Minibinder design against a DUF1934 domain-containing protein from Clostridioides mangenotii

Target sequence, which may be one domain of the protein: MNVNIDISTRQAIGDNEVDFLEVKTLGRIYYKKDGVYIVYKEVEDEMEVTNTIKILDGSISIKKFGNVESLMTFKEDCLTTTKYKTPQGVILMNIKTNFMSIDFKDDDSVEVNLNYDIEIQDLLSGKNDINIKITKAE

Starting minibinder, 81 residues: MKKRRLLVPDPEDPRRILAIVVIERPPDGSRPRVTYFFRSGNGIFFVPPRSPSRVASLAALDDDELAEAALERRRRFFRRR

Computed backbone of the complex, before any changes:
Amino acid sequence: MNVNIDISTRQAIGDNEVDFLEVKTLGRIYYKKDGVYIVYKEVEDEMEVTNTIKILDGSISIKKFGNVESLMTFKEDCLTTTKYKTPQGVILMNIKTNFMSIDFKDDDSVEVNLNYDIEIQDLLSGKNDINIKITKAE
Amino acid sequence: MKKRRLLVPDPEDPRRILAIVVIERPPDGSRPRVTYFFRSGNGIFFVPPRSPSRVASLAALDDDELAEAALERRRRFFRRR
């Protein structure tokens, strides 16, 4: 099923910087037995990346695949850890999900809100607020 | 450990950060480390798979020079696709 995907992010990186990003794109939604999958592609600076948002009972994951690969997993009030393998060793990414809401609305739209802290070892920390709106495309 | 962090805005949209550079200077005077984080789409940053070269010269750059170097490295990384 084709959908419009509107993603708004607010990020505080380090101590004081605030970053806003809004992405509007087309994608597909799949209702499977184990959960809901939203898939969309993005092309930026000649990079093509497929994003999969997976909504399960009690968790959300966002996976990027293609020219870059990443996985972020969100579970409310949980710390989740992802490992990045680099030529210099393994870098740990810790995500603490402070708030997560998933709203499946009567008009078949889906709205997700995530508030989380991210820490990449002792190199980078940030606070993030993400709103995702999925609506039927015509 | 002394850390210098530079947020590198998108030249085409200054409200948007495309790269983050972290320079770490060990207290023992050993070689600095430079780590890049690049934005992918919806604001998720990743560490590129390759260590930066010429770390000493990068650590000596001012903010404008370092920002330009980071953006050039980001463009080269993605152009190989």

The site lay on the target's strands and adjoining loops. It combined hydrophobic side chains (Ile13, Met47, Val68, Ile91, Ile120, Leu123, Leu124) with polar and charged ones (Gln11, Asp19, Glu44, Asp45, Lys64). The starting binder met it with four strands, several loops and its second helix. All structures and binding outcomes described here were computed, not measured.

Each mutant was made from, and compared with, the best design so far, called the reference. The first reference was the starting design. Replacements always refer to the binder.

Mutant 1. L18H+I44E+P49V+R74K. Binder Ile44 had packed against target Met72, and Arg74 had formed salt bridges with target Glu44 and Asp45. Pro49 only grazed target Pro87, and Leu18 had no steady partner. Affinity was expected to stay about the same, so the reference was kept. The binder's new Glu44 paired with target Lys64 and made a backbone hydrogen bond to Gln11, while Lys74 retained only the bridge to target Glu44. His18 and Val49 made no lasting contact. The gains and losses may have cancelled.

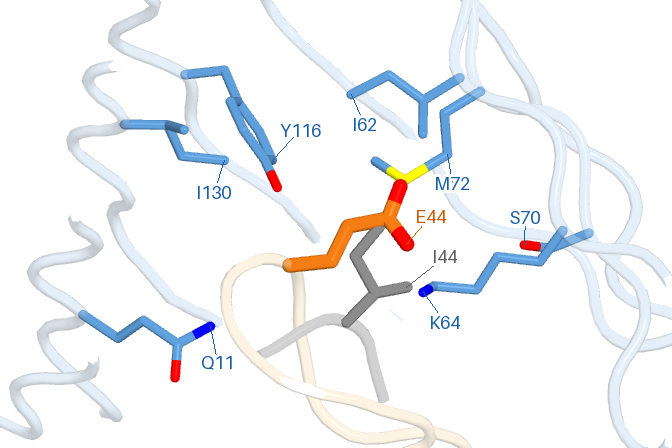
I44E near target Gln11, Lys64 and Met72, with the old side chain in gray, the new one in orange and target residues in blue. Each close-up shows one of several predicted models, with close polar atoms joined by dashes; the text follows the consensus of the predictions, so the two can differ.

Mutant 2. R15K+I44D+R50V+F78L. Binder Ile44 had rested on target Met72, and Phe78 on Met47 and Val68. The two arginines were peripheral, Arg15 near target Asp19 and Phe20, and Arg50 near Pro87. No real change in affinity was expected, and the reference stayed. In a shifted pose, binder Asp44 lay against target Lys64 and Met72 and hydrogen-bonded to Ser70. Leu78 kept target Met47, reached Glu44 and Asp45, and bonded backbone to backbone with Glu46 and Met47. Leucine appeared an adequate hydrophobic substitute in this combination.

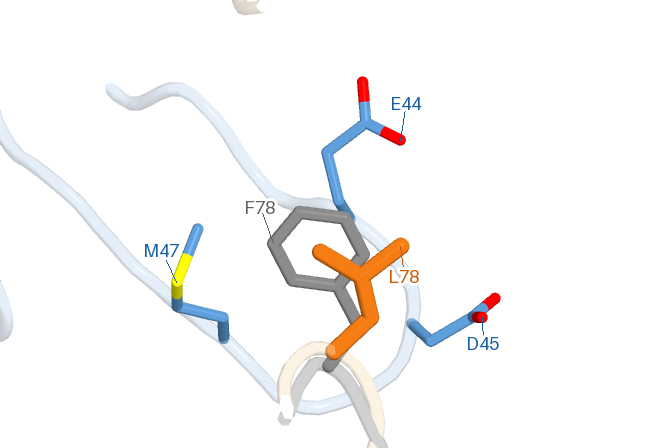
F78L beside target Glu44, Asp45 and Met47, with the old binder laid onto the new pose.

Mutant 3. R5F+G43E+F45Y+F78D. Binder Arg5 had hydrogen-bonded to the backbone of target Leu123, and Phe78 had covered Met47 and Val68. Gly43 lightly touched target Gln11 and Leu21, as Phe45 did Tyr84. The set was expected to reduce affinity and was dropped. No reliable complex was predicted. Two added acids facing an acid-rich target, one in place of a packing ring, were plausible causes, though neither was tested alone.

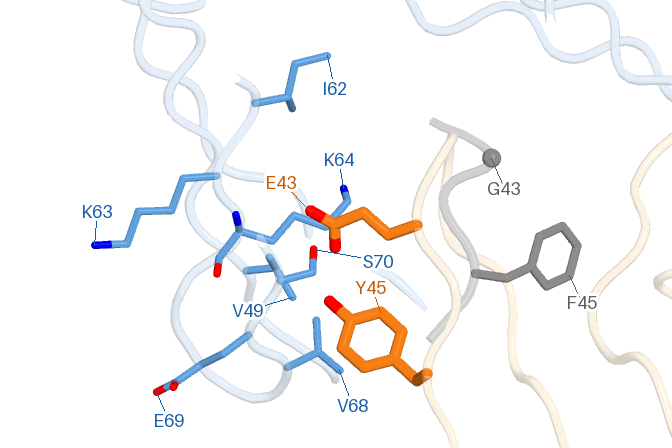
F45Y and G43E laid onto the earlier pose, near target Val49, Lys64 and Val68.

Mutant 4. N42H+P49V+R50K. Asn42, in a binder loop, had hydrogen-bonded to target Lys64, while Pro49 and Arg50 brushed Pro87. Reduced affinity was expected, and the reference stood. The mutant had no well-defined placement on the target. Positions 49 and 50 had both been changed in neutral mutants, so suspicion fell on His42, whose ring may have been too bulky for this polar spot.

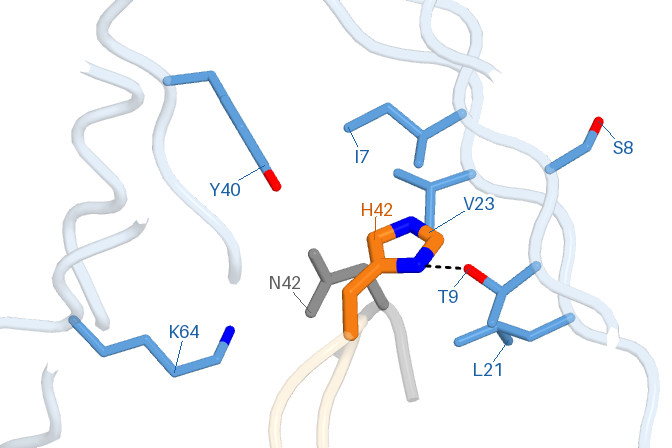
N42H among target Thr9, Leu21, Tyr40 and Lys64.

Mutant 5. K3Y+R16V+E24F+P49V. Binder Lys3 had bonded to the backbone of target Asp122, and Glu24 had leaned on Leu123. Arg16 packed on target Leu21 and paired with Glu44, and Pro49 skimmed Pro87. These replacements were expected to reduce affinity and were not kept. The binding mode became uncertain. Removing two positive side chains that had polar partners may have outweighed any added hydrophobic surface.

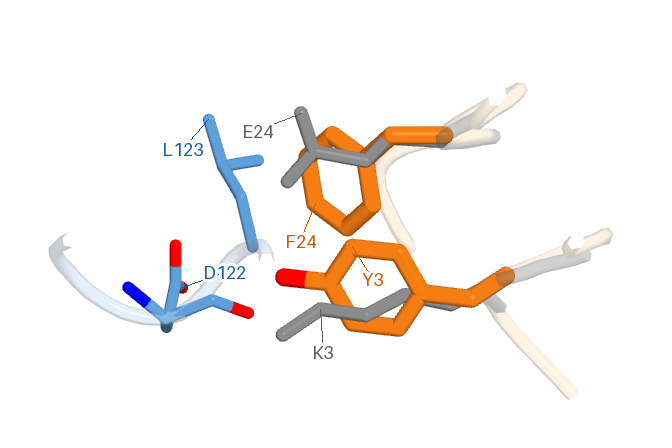
K3Y and E24F laid onto the earlier pose, beside target Asp122 and Leu123.

Mutant 6. L7P. Leu7, on the binder's first strand, had packed against target Ile13 and Glu17. The replacement was expected to reduce affinity, leaving the reference unchanged. No dependable pose emerged. Proline is shorter than leucine and constrains the backbone, which may have mattered with these particular neighbours, but the contacts did not settle the cause.

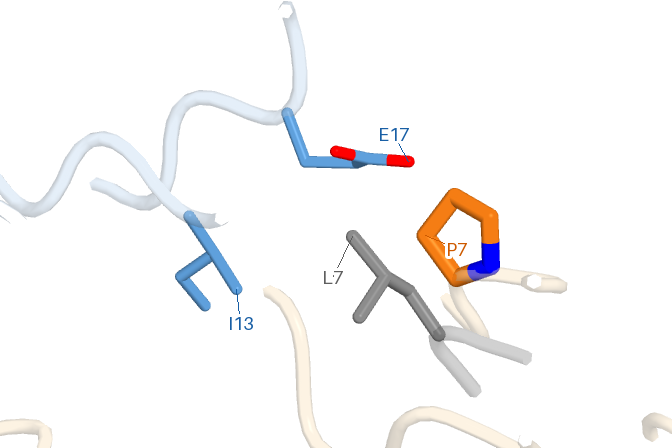
L7P next to target Ile13 and Glu17.

Mutant 7. I17L+G43A+F45Y+R81Q. Binder Ile17 had packed on target Asp19 and bonded to it through its backbone, and Arg81 had rested on Asn67. Gly43 made only glancing contact with target Gln11 and Leu21, and Phe45 with Tyr84. This mutant was expected to enhance affinity and became the reference, carrying all four replacements forward.

The pose shifted. Tyr45 now packed on target Met47, Val68 and Pro87, Gln81 reached Met47, and Ala43 sat loosely by Val49, Val68 and Tyr84. Leu17 kept the contacts with target Asp19. Elsewhere, binder Arg5 and Val22 settled on target Leu124, and Arg15 bonded backbone to backbone with Phe20. The links from binder Ser40 to target Lys64 and from binder Arg74 to target Glu44 were lost. Fuller hydrophobic packing was a likely benefit, but Tyr45 could not take sole credit, having also been in mutant 3.

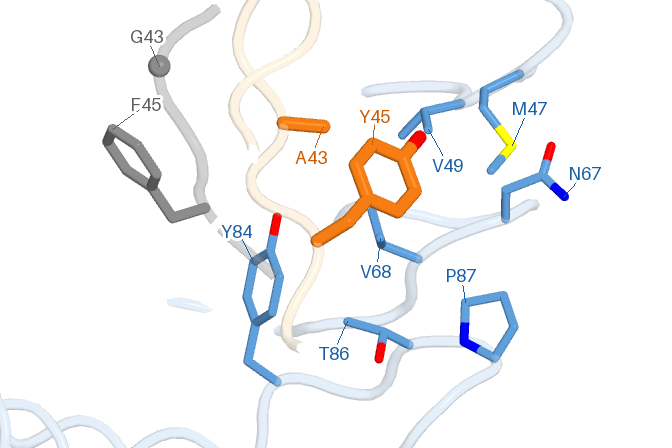
F45Y and G43A near target Met47, Val68, Tyr84 and Pro87, with the old binder laid onto the new pose.

Mutant 8. I20T. Ile20, on the binder's second strand, had packed against target Ile13 and Leu124. This single replacement was expected to reduce affinity greatly and was discarded. The complex could no longer be modelled with confidence. Threonine keeps the branched shape but is smaller and carries a hydroxyl, probably a poor match for two aliphatic partners.

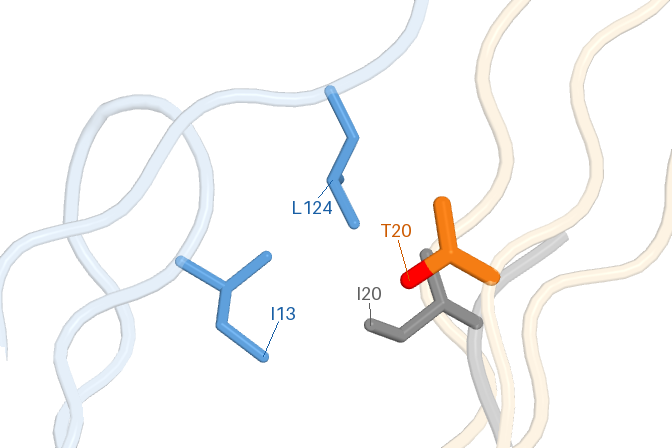
I20T beside target Ile13 and Leu124.

Mutant 9. R15F+G41Y+R74H. Binder Arg15 had packed on target Phe20 and shared a backbone hydrogen bond with it. The backbone of Gly41 bonded to target Glu44, and Arg74 paired with Asp45. A large reduction in affinity was expected, so the reference remained. No clear pose was found. Tyrosine may have crowded a loop that approached the target closely at glycine, and the mostly uncharged histidine would be a poor salt-bridge partner. The effects could not be separated.

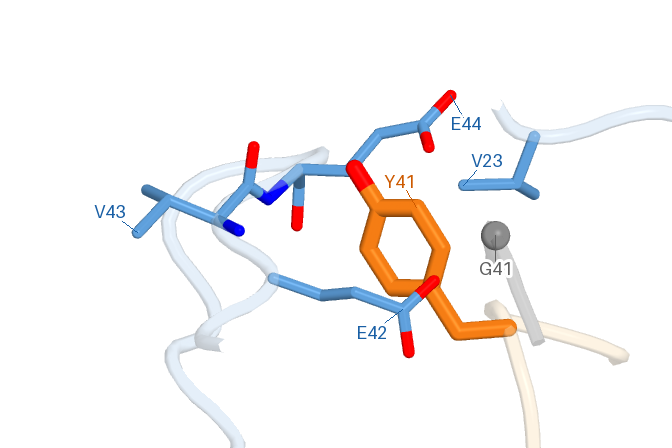
G41Y laid onto the earlier pose, near target Val23, Glu42, Val43 and Glu44.

Mutant 10. F37Y. Phe37, on the binder's third strand, had sat against target Ile91, Ile120, Leu123 and Leu124. Adding one hydroxyl was expected to reduce affinity sharply, and the mutant was set aside. It gave no trustworthy pose. The hydroxyl probably had neither room nor a hydrogen-bond partner in this hydrophobic cluster.

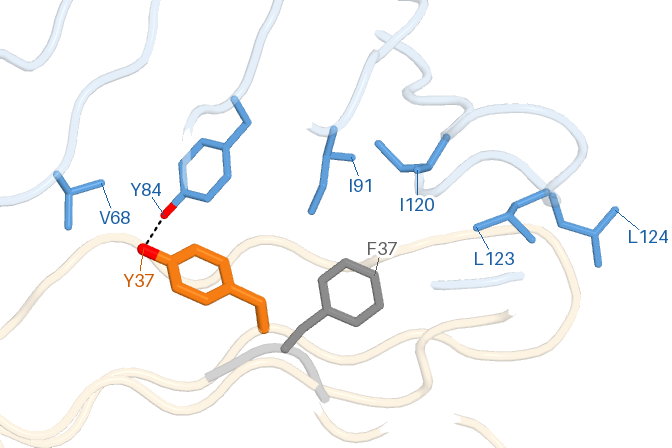
F37Y among target Ile91, Ile120, Leu123 and Leu124.

Mutant 11. L17S+F37H+F78Y+Q81V. Binder Phe37 had occupied that same cluster, and Leu17 had packed on and bonded to target Asp19. Phe78 lay on target Asp45 and Met47, and Gln81 on Met47. Affinity was expected to be much reduced, and nothing was carried forward. The binder's placement was again unresolved. A polar ring at position 37 fitted the lesson of mutant 10, although the other replacements could have contributed.

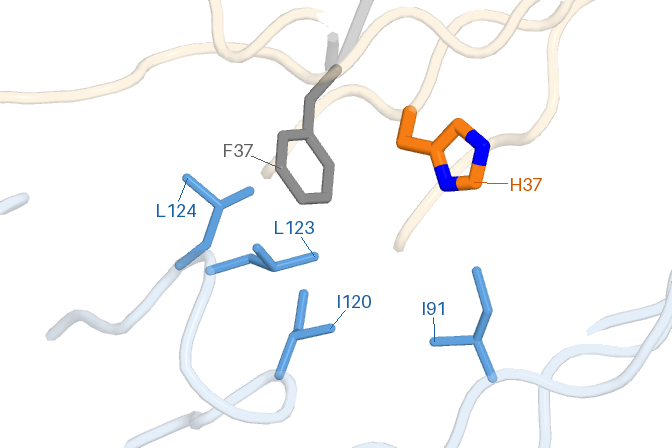
F37H with target Ile91, Ile120, Leu123 and Leu124.

Mutant 12. L7F+F46Y+V47T+F78M. Binder Leu7 had contacted target Ile13 and Glu17, Phe46 had packed on Ile91, and Phe78 on Asp45 and Met47. Val47 scarcely reached target Gln88. The combination was expected to reduce affinity substantially, so the reference held. No convincing complex formed in the prediction. New hydroxyls on the fourth strand, near target Ile91, may have been unfavorable, but no one replacement could be blamed.

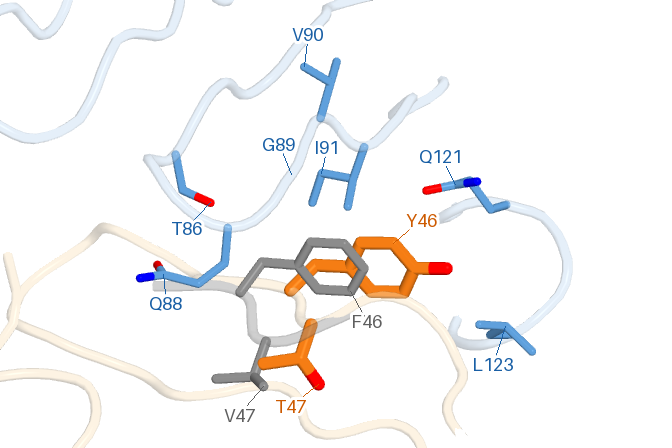
F46Y and V47T near target Thr86, Gln88, Ile91 and Leu123.

Mutant 13. R5V+L7P+R39K. Binder Arg5 had packed on target Leu124, and Leu7 on Ile13 and Glu17. Arg39 hydrogen-bonded to target Gln11 and formed a salt bridge with Asp19. Together the replacements were expected to enhance affinity greatly, and this mutant became the reference.

Lys39 kept both polar interactions and also packed on target Asp19. Pro7 rested on target Val18, while Val5 only brushed Ile13 and Leu124. Binder Arg16 gained a salt bridge to target Asp19, Lys3 a bond to the Leu123 backbone, and Asn42 a bond to Thr9. Binder Ser40 stopped packing on target Asp45, and Asn42 lost a backbone bond to Glu42. Better charge pairing around target Asp19 may have helped, though no replacement was isolated. The contrast with mutant 6 suggested that the effect of L7P depended on the surrounding sequence and pose.

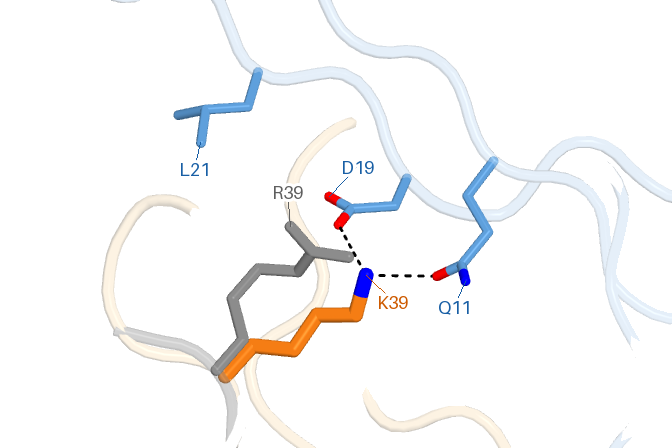
R39K beside target Gln11, Asp19 and Leu21.

Mutant 14. K39Y. Binder Lys39 had bonded to target Gln11 and both packed on and paired with Asp19. Tyrosine was expected to reduce affinity, and lysine was retained. Tyr39 kept only the bond to target Gln11. The salt bridge from binder Arg16 to target Asp19 also disappeared, as did the bond from binder Asn42 to target Thr9. Positive charge at position 39 therefore seemed to matter beyond hydrogen bonding alone.

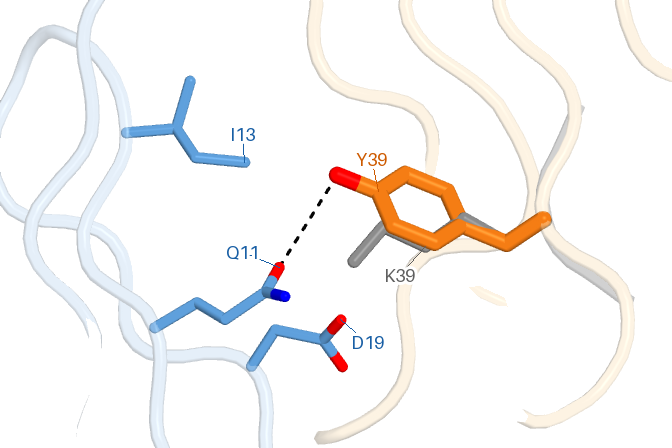
K39Y near target Gln11, Ile13 and Asp19.

Mutant 15. P7L+L17I+A43D. Binder Pro7 had packed on target Val18, and Leu17 on Val18 and Asp19, with a backbone bond to the latter. Ala43 lay loosely by target Val49, Val68 and Tyr84. The expected effect was to reduce affinity, so the reference was kept. Leu7 touched target Ile13 and Val18, and Ile17 preserved its predecessor's contacts, but binder Ile20 came off target Ile13 and Tyr45 off Asn67. Asp43 packed on target Val49, paired with Lys64 and bonded to Tyr84, yet sat close to the like charge of Glu42. That repulsion and the lost packing may have outweighed the new bonds.

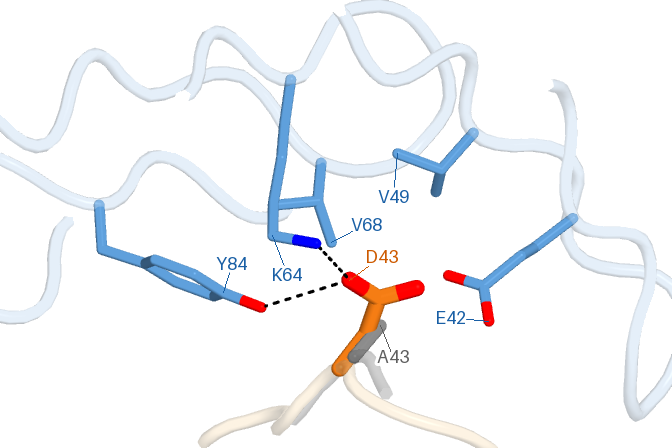
A43D among target Glu42, Val49, Lys64 and Tyr84.

Mutant 16. I44M. In the current pose, binder Ile44 had packed on target Tyr84 and bonded to it through its backbone. Affinity was expected to be essentially unchanged, and isoleucine stayed. Met44 lost the packing but kept the hydrogen bond, suggesting that the main chain mattered more here than the side chain.

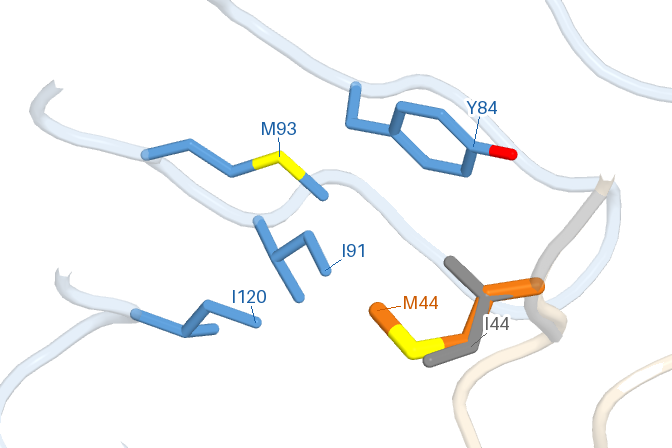
I44M near target Tyr84, Ile91, Met93 and Ile120.

Mutant 17. R16A+K39E+F46L. Binder Arg16 and Lys39 had both paired with target Asp19, with Arg16 also on Leu21 and Lys39 bonded to Gln11. Phe46 packed on target Ile91. This mutant was expected to reduce affinity severely and was not adopted. No pose could be assigned with confidence. Removing one positive charge and reversing the other probably turned attraction to target Asp19 into repulsion, and the separate effect of Leu46 remained unknown.

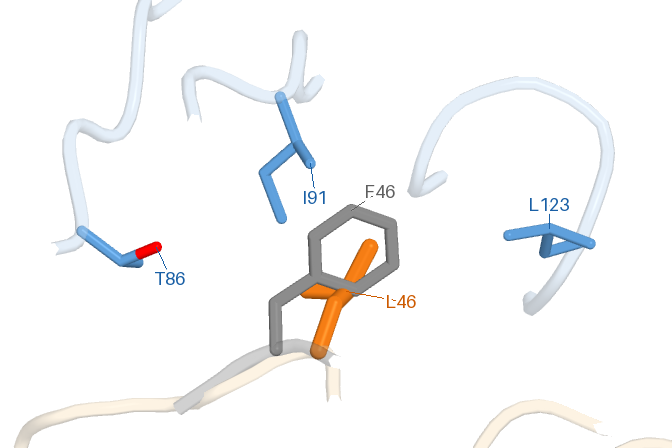
F46L laid onto the earlier pose, near target Thr86, Ile91 and Leu123.

Mutant 18. N42S. Binder Asn42 had hydrogen-bonded to target Thr9 and Glu42. Serine was expected to enhance affinity, and the mutant became the reference. Ser42 gave up target Thr9 but bonded to Glu42 through both backbone and side chain, and also to Lys64. Binder Phe46 gained packing on target Thr86. The smaller polar side chain probably let the loop seat more snugly, consistent with the result for histidine in mutant 4.

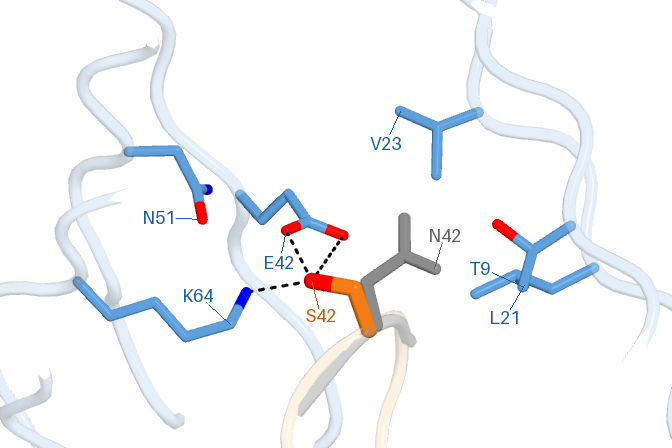
N42S among target Thr9, Glu42, Asn51 and Lys64.

Mutant 18 was the best design overall. It carried R5V+L7P+I17L+R39K+N42S+G43A+F45Y+R81Q, had a confidently predicted interface, and was expected to enhance affinity greatly over the starting design.

Final sequence: MKKRVLPVPDPEDPRRLLAIVVIERPPDGSRPRVTYFFKSGSAIYFVPPRSPSRVASLAALDDDELAEAALERRRRFFRRQ

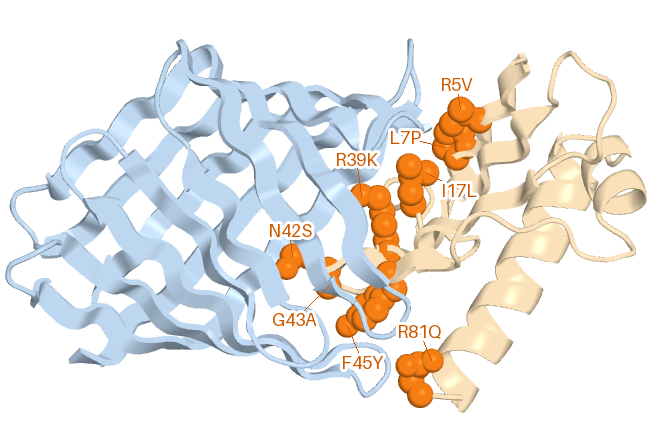
The final complex, with the target in pale blue, the binder in pale orange and side chains that differ from the start as orange spheres.

For this target, the predictions favored a hydrophobic centre with no added polar groups. Binder Phe37 lay against target Ile120, Leu123 and Leu124, and Ile20 against Ile13 and Leu124, and a single polar replacement at either was very costly. Further packing came from binder Tyr45 on target Met47, Val68 and Pro87, Phe46 around Ile91, and Phe78 on Met47, although these were never varied alone.

Around that centre, the predictions favored positive side chains facing the target's acids: Lys39 and Arg16 at Asp19, and Arg74 at Asp45. Position 42 did best with a small hydrogen-bonding residue that reached target Glu42 and Lys64. Binder positions 15, 17 and 44 contributed backbone hydrogen bonds, and 44 tolerated several side chains. The clearest things to avoid were polarity at binder positions 20 and 37 and loss of positive charge at 39. On weaker evidence from combined replacements, the predictions also disfavored bulk at 41 and 42 and acids at 43 and 78.